The target is cold shock protein CspA from Alphaproteobacteria.

Target sequence: MAAGTVKWFNAQKGFGFIQPEDGSADAFVHISAVEQAGQQTLSEGQAVTYDLERGRNGKSSAVNLKIG

Starting nanobody, numbered sequentially along the chain: EVQLVESGGGLVQPGGSLRLSCAASGFTFSDYIMAWFRQAPGKEREGVSGILLAYDVPYYADSVKGRFTISSDNAKNTVYLQMNSLRPEDTAVYYCARNKEYSNYNPFREYFFYWGKGTLVTVSS

In silico complex, binder last:
Amino acid sequence: MAAGTVKWFNAQKGFGFIQPEDGSADAFVHISAVEQAGQQTLSEGQAVTYDLERGRNGKSSAVNLKIG
Amino acid sequence: EVQLVESGGGLVQPGGSLRLSCAASGFTFSDYIMAWFRQAPGKEREGVSGILLAYDVPYYADSVKGRFTISSDNAKNTVYLQMNSLRPEDTAVYYCARNKEYSNYNPFREYFFYWGKGTLVTVSS
């Protein structure tokens, strides 16, 4: 489980990035994960916790989001 | 040097389909955003669709959602735009573009620095 702050998110385009609090590389977040957390969007600066799921191409995405 | 070459444009009837290709060279096809823009005669250039290459995640303008599909083939350094259910208002020169730097930057504050020469799509009876 990781924690971070929403760097930016665009609900119309359906994605954004989270800045991890430990200073590691930005975590990609797709709107499907936001919707599964019961939200329609995320706001810049919003605190979140999440898990990292490694996708194809070796890139990681934020899943199992919790706000706060 | 970064080069983007569009192909696949042509004349098509309303309701028809075309597939555009953008062959890219001069950079590693991974951490960038690539996008399609279009410009109709007498109108401002507008965004159509883009893709975050590193994550294979597309986005679309509202006017084309459900009709157009963007995709990439990283092994061929090529981005595609499948255009279905074409309408006369889709008539335009279509341009492939790449953002200037790292793809994690906000694409809505980012501008596209590298551009192809364009390929003409005409939707007409």

All structures and binding effects described here were inferred by computation, not observed in experiments.

The first step combined V57->A in the nanobody's CDR2 with N104->G in CDR3, and computed binding stayed about level. V57 had rested against the target's F28, and N104 had formed a backbone hydrogen bond with the target's W8. The variant could not be placed reliably, but the result suggested that neither original side chain was essential. The starting nanobody remained the working design.

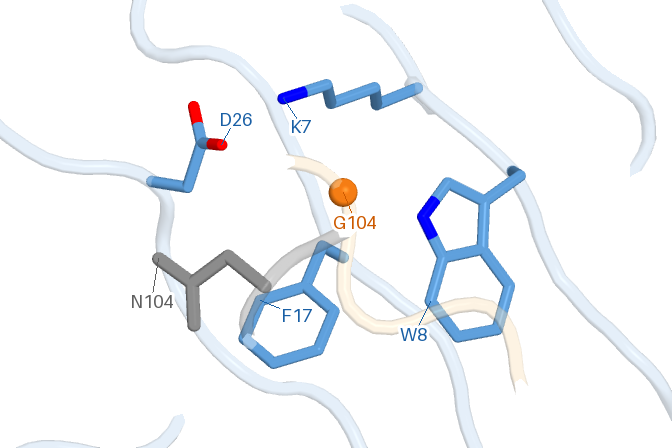
N104->G overlaid on the earlier pose near target K7, W8, F17 and D26, with the old side chain in gray, the new in orange and target residues in blue. Each close-up shows one of several predicted models, with close polar atoms joined by dashes; the discussion ignores those that don't recur across predictions.

With Y59->R in CDR2 and N104->L and Y105->R in CDR3, predicted affinity decreased. Y59 had lain against the target's K13 and F15, while Y105 only grazed W8, N104's partner. No dependable pose emerged. An arginine beside K13 may have been repelled, though any of the three mutations could have been responsible, and none was kept.

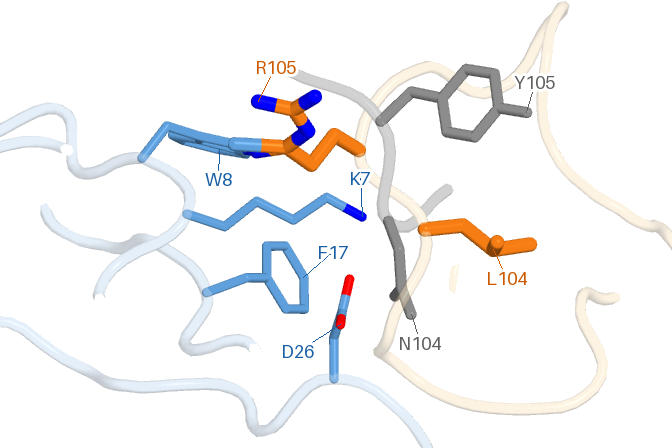
N104->L and Y105->R with target K7, W8, F17 and D26.

S103->N in CDR3 left predicted affinity essentially unchanged and was not adopted. The serine had no persistent contact with the target, so exchanging one small polar residue for another probably mattered little, although the variant's pose was uncertain.

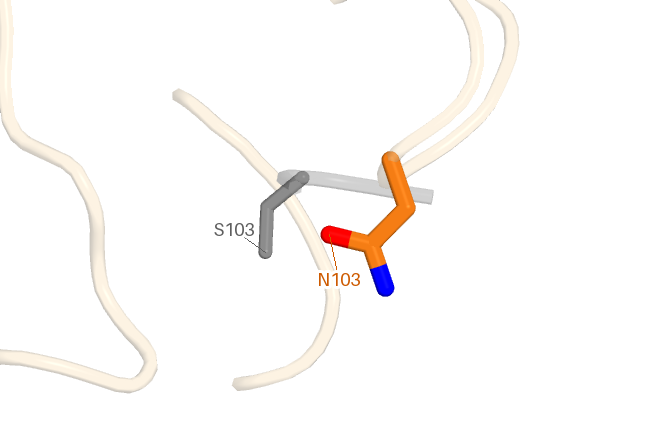
S103->N overlaid on the earlier pose, with no target residue near enough to show.

The next variant, carrying L52->F in CDR2 and N106->I in CDR3, was predicted to bind more weakly. L52 had fitted against the target's F15 and F28, and N106 against its W8. Both replacements were hydrophobic, but an aromatic surface also demands the right shape. Without a trustworthy pose, a poor fit was only a plausible explanation. The pair was dropped.

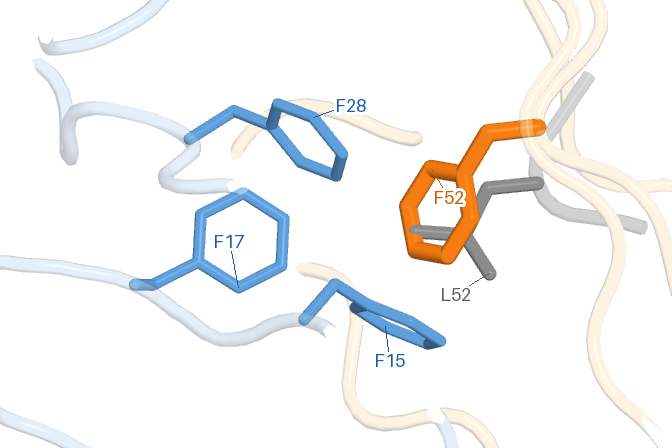
L52->F with target F15, F17 and F28.

Computed binding went down when Y59->K was paired with P107->I in CDR3. The tyrosine had covered the target's K13 and F15, and the proline had touched W8. The new contacts were unresolved, but lysine could have brought like charges together, and removing proline could have loosened the loop. The working design stayed as it was.

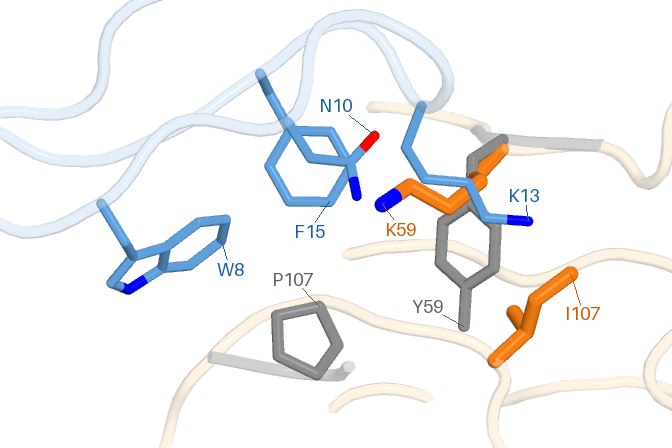
Y59->K and P107->I overlaid on the earlier pose beside target W8, N10, K13 and F15.

Two CDR2 mutations, Y55->K and P58->K, were together predicted to destabilize the complex and were discarded. Y55 had nestled among the target's F17, F28 and K59, whereas P58 only brushed K13. No clear pose was obtained. Each mutation put a positive charge where a target lysine had been nearby, and the first also removed an aromatic ring, so both were plausible liabilities.

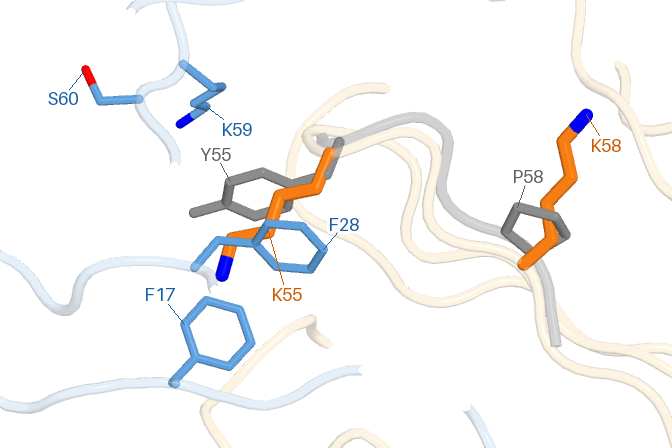
Y55->K and P58->K overlaid on the earlier pose, with target F17, F28, K59 and S60.

D56->E in CDR2 made no appreciable difference to computed binding. The aspartate had leaned on the target's R56 and formed a salt bridge with it. The longer glutamate kept the charge but held no lasting contact, which suggested that this bridge contributed little. D56 was retained.

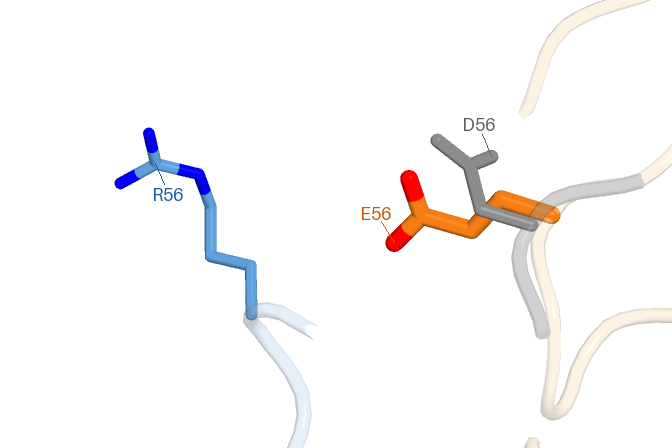
D56->E beside target R56.

After L52->A and Y55->A, the nanobody was predicted to bind worse. Between them, the original side chains had covered the target's F15, F17, F28 and K59. The variant's placement was uncertain, but two methyl groups would be expected to bury far less of that surface. Both mutations were set aside.

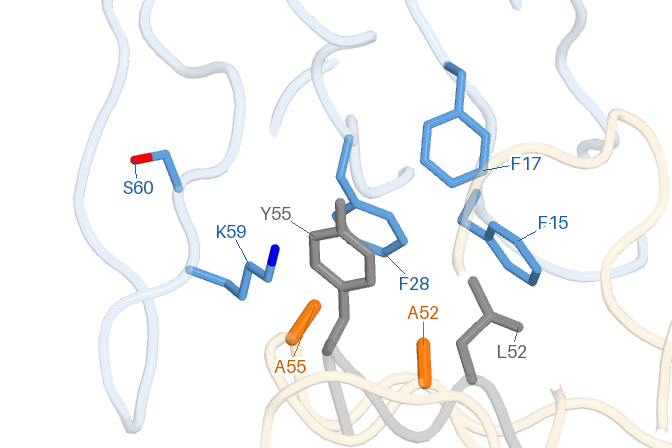
L52->A and Y55->A with target F15, F17, F28, K59 and S60.

The following step introduced S30->G in CDR1, V57->F and N106->R, and predicted affinity increased. Where V57 had reached only the target's F28, F57 spread across G14, F15, F28 and H30. R106 lay against W8 as the asparagine had, an arrangement that can suit arginine's flat, charged end. Position 30 stayed out of steady contact, and the nanobody's Y60 gained a backbone hydrogen bond to the target's Q12. The broader aromatic packing was the most visible explanation, but its contribution was not isolated. This variant became the working design.

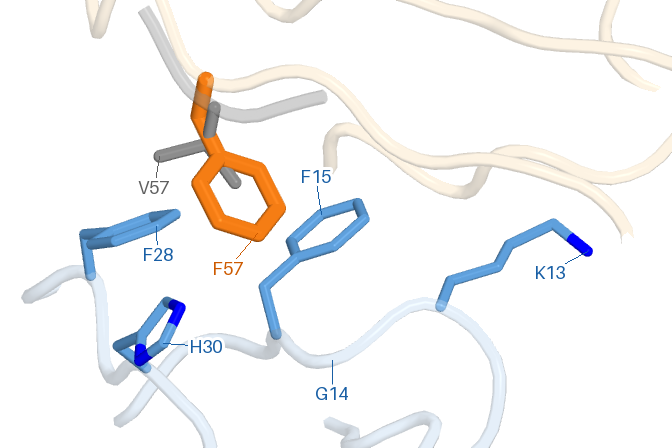
V57->F with target K13, G14, F15, F28 and H30.

Y102->E and F108->E, both in CDR3, were predicted to stabilize the complex and were carried forward. In the working design F108 had packed against the target's N10, and E108 hydrogen-bonded to it instead, a natural pairing for a polar amide. Neither residue at position 102 made a sustained contact. Added negative charge may also have suited a target face bearing several basic residues. The predicted gain came even though the nanobody's Y60, D62 and K65 lost their hydrogen bonds to the target's Q12.

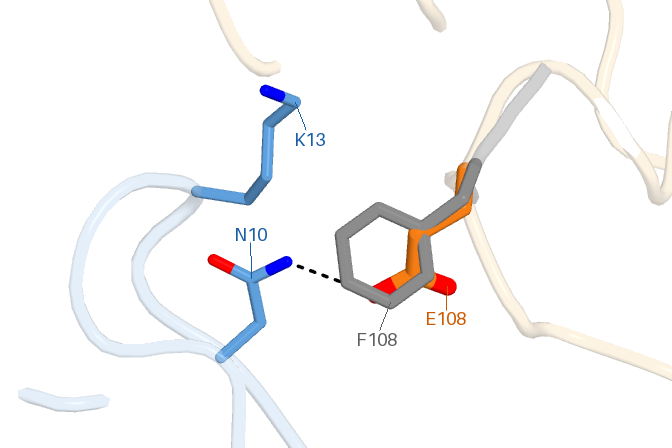
F108->E with target N10 and K13.

Computed binding went down sharply with F57->Y, Y105->R and R106->W. F57 had been seated on the target's F15, F28 and H30, Y105 by now lay on W8 and F17, and R106 on W8. The variant had no reliable pose. An added hydroxyl, a lost ring or a bulkier neighbor for W8 could each have disturbed the packing, and all three mutations were rejected.

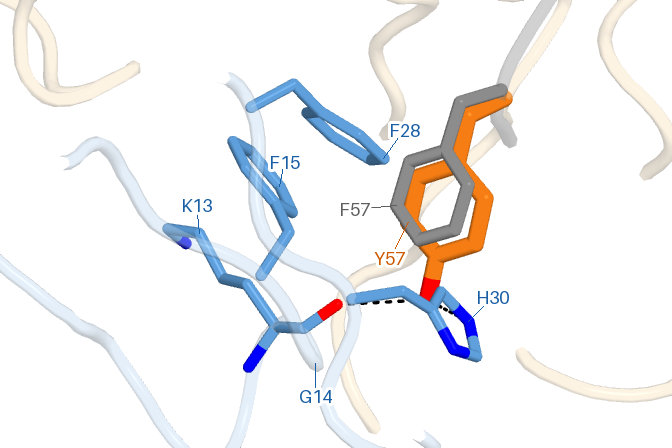
F57->Y with target K13, G14, F15, F28 and H30.

A variant with L52->M, Y55->N and R106->E was predicted to bind far more weakly and was not kept. L52 and Y55 had jointly covered the target's F15, F17 and F28, and R106 had flanked W8. The new arrangement could not be established. Shrinking Y55 probably uncovered hydrophobic surface, and glutamate could not offer a tryptophan ring the attraction that a cation can.

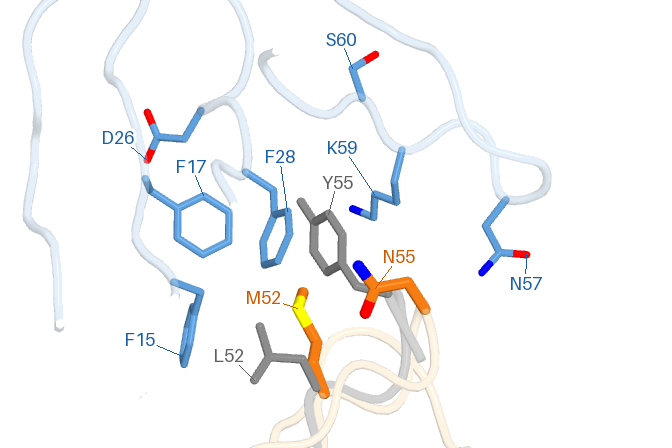
L52->M and Y55->N overlaid on the earlier pose, with target F15, F17, D26, F28, N57, K59 and S60.

Y105->F together with P107->H brought a large decrease in predicted affinity, so the working design was unchanged. Y105 had contacted the target's W8 and F17, while P107 had sat among W8, K13 and F15. Replacing a compact, rigid proline with histidine was the more drastic change, but with no credible pose or separate test, the missing tyrosine hydroxyl could not be cleared of blame.

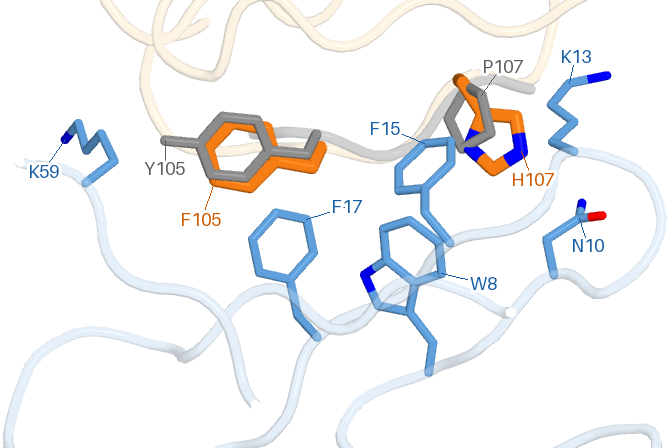
Y105->F and P107->H with target W8, N10, K13, F15, F17 and K59.

The combination of Y55->W and Y59->Q was predicted to bind worse and was abandoned. W55 still touched the target's F17, F28 and K59, and Q59 still touched K13 and F15. The contacts therefore did not explain the loss, and keeping the same neighbors evidently did not guarantee an equally good fit.

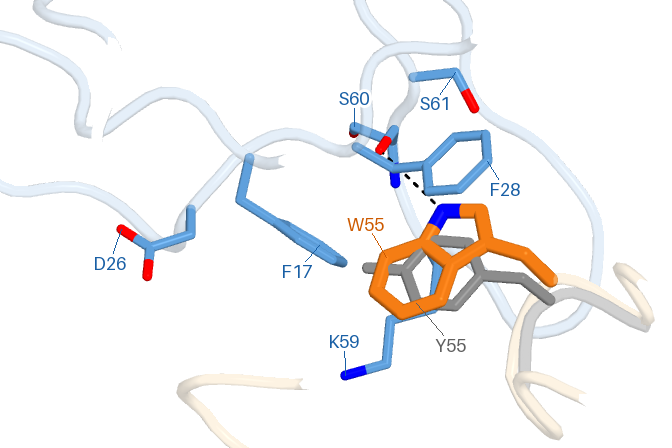
Y55->W with target F17, D26, F28, K59, S60 and S61.

On its own, Y55->N was predicted to destabilize the complex. The asparagine made a backbone hydrogen bond with the target's N57 but gave up the tyrosine's packing against F17, F28 and K59. The nanobody's A54 also lost touch with the target's K59. A polar link apparently could not make up for the ring, and Y55 stayed.

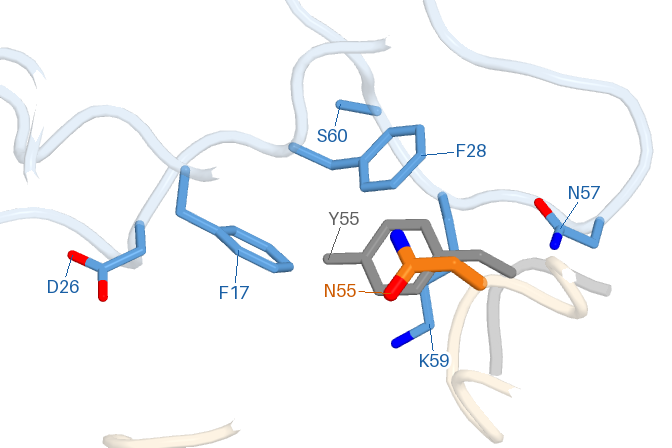
Y55->N with target F17, D26, F28, N57, K59 and S60.

With I33->T in CDR1, the nanobody was predicted to bind more tightly, and the mutation joined the working design. Neither side chain was in regular contact with the target, so the contacts offered no explanation. An indirect effect on the neighboring loops was possible.

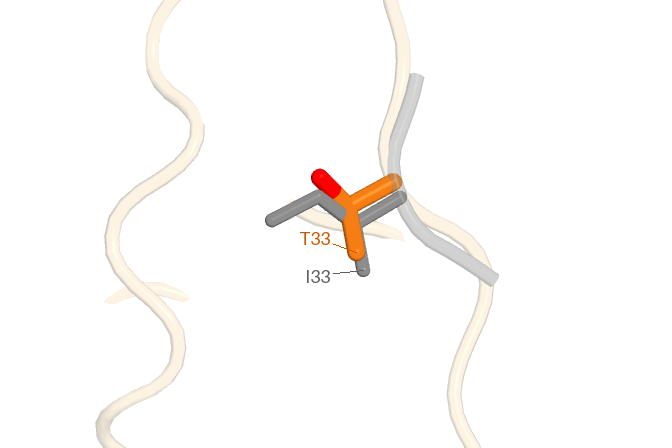
I33->T, with no target residue close enough to be drawn.

Introduced alone, L52->F sent computed binding down steeply and was discarded. Leucine had been tucked against the target's F15, F17 and F28. The variant's pose was undetermined, but the loss could be assigned to this one mutation, and it suggested that the space between those rings was a poor match for a larger, rigid side chain.

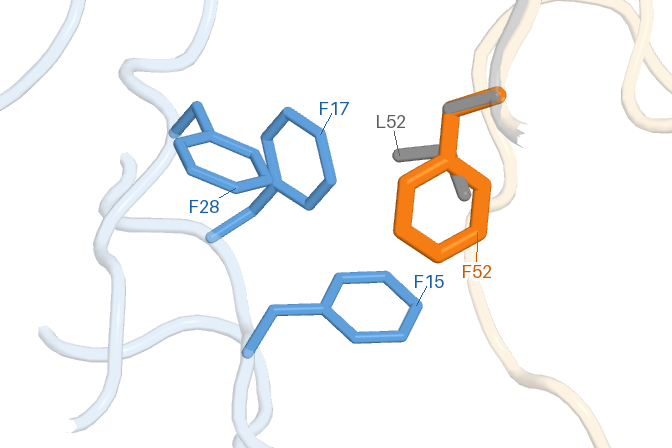
L52->F overlaid on the earlier pose, facing target F15, F17 and F28.

When L52->F was accompanied by F57->W and Y105->F, the nanobody was predicted to bind much worse. L52 and F57 had shared the target's F15 and F28, and Y105 had touched F17. No convincing pose was found. Because L52->F alone had caused a large predicted loss, this step revealed little about the other two mutations, and none was retained.

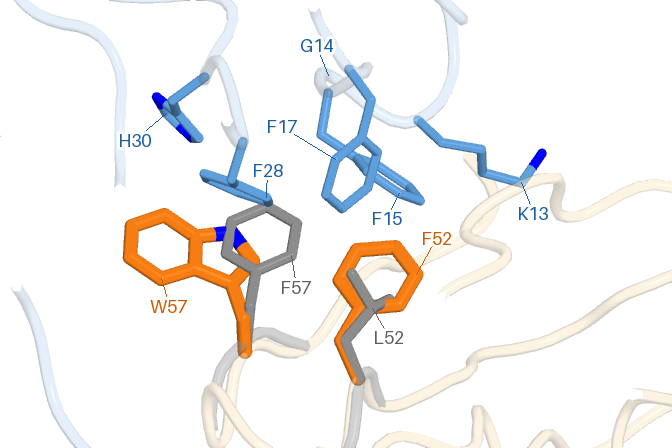
L52->F and F57->W overlaid on the earlier pose, with target K13, G14, F15, F17, F28 and H30.

Y59->F and S103->T together made computed binding go up, and both were adopted. F59 packed against the target's K13 and F15 just as the tyrosine had, so the hydroxyl appeared dispensable. T103, like the serine, had no stable contact. A more hydrophobic ring may have suited F15 and the hydrocarbon part of K13, but the unchanged contacts did not show which mutation helped.

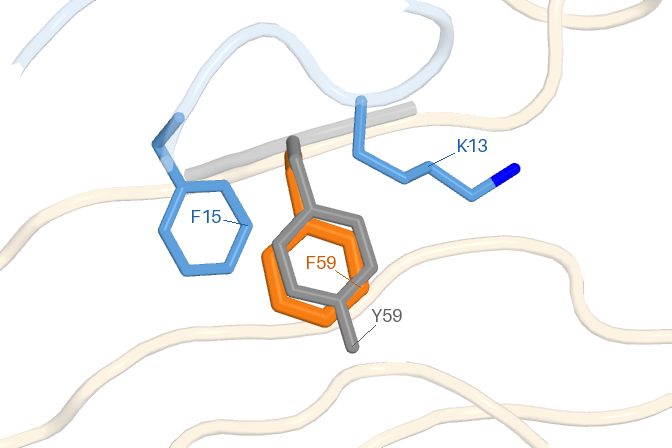
Y59->F with target K13 and F15.

The best design overall carried S30->G, I33->T, V57->F, Y59->F, Y102->E, S103->T, N106->R and F108->E. It was predicted to bind far better than the starting nanobody, and its modelled interface was of moderate confidence.

Final sequence: EVQLVESGGGLVQPGGSLRLSCAASGFTFGDYTMAWFRQAPGKEREGVSGILLAYDFPFYADSVKGRFTISSDNAKNTVYLQMNSLRPEDTAVYYCARNKEETNYRPEREYFFYWGKGTLVTVSS

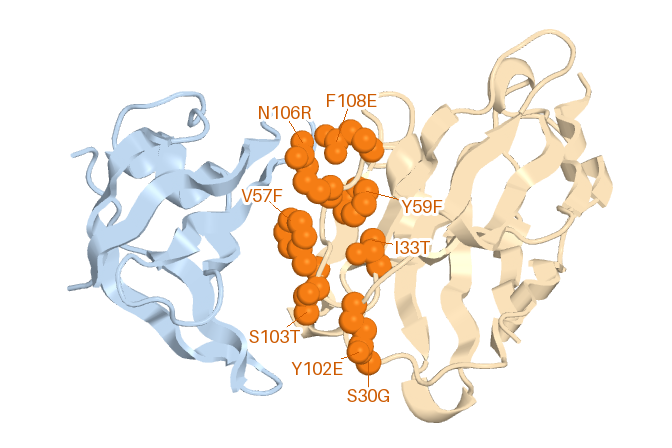
The whole final complex, with the target in pale blue, the nanobody in pale orange and side chains that differ from the start as orange spheres.

Taken together, the predictions favored a binder that closely covered the aromatic residues on the target's strands: W8, F15, F17 and F28. CDR2 supplied much of that cover. Leucine was preferred at 52, against F15, F17 and F28, and tyrosine at 55, against F17, F28 and the target's K59, with single mutations supporting both choices. Phenylalanines at 57 and 59 extended the cover toward the target's H30 and K13, though each had arrived alongside other mutations. In CDR3, the favored arrangement surrounded the target's W8 with aromatic Y105, cationic R106 and compact P107.

Acidic residues suited the edges. The nanobody's E108 hydrogen-bonded to the target's N10, and its D31 and D56 formed salt bridges with the target's K59 and R56, although the latter bridge seemed expendable. Threonine at 33 was favored without any steady contact.

The clearest changes to avoid, by these predictions, were enlarging L52 to phenylalanine and trading the Y55 ring for a small polar group. On weaker evidence from combined mutations, the predictions also disfavored positive charges at nanobody positions 55, 58 and 59 near the target's lysines, rings larger than phenylalanine at 57, and replacing Y105 or P107.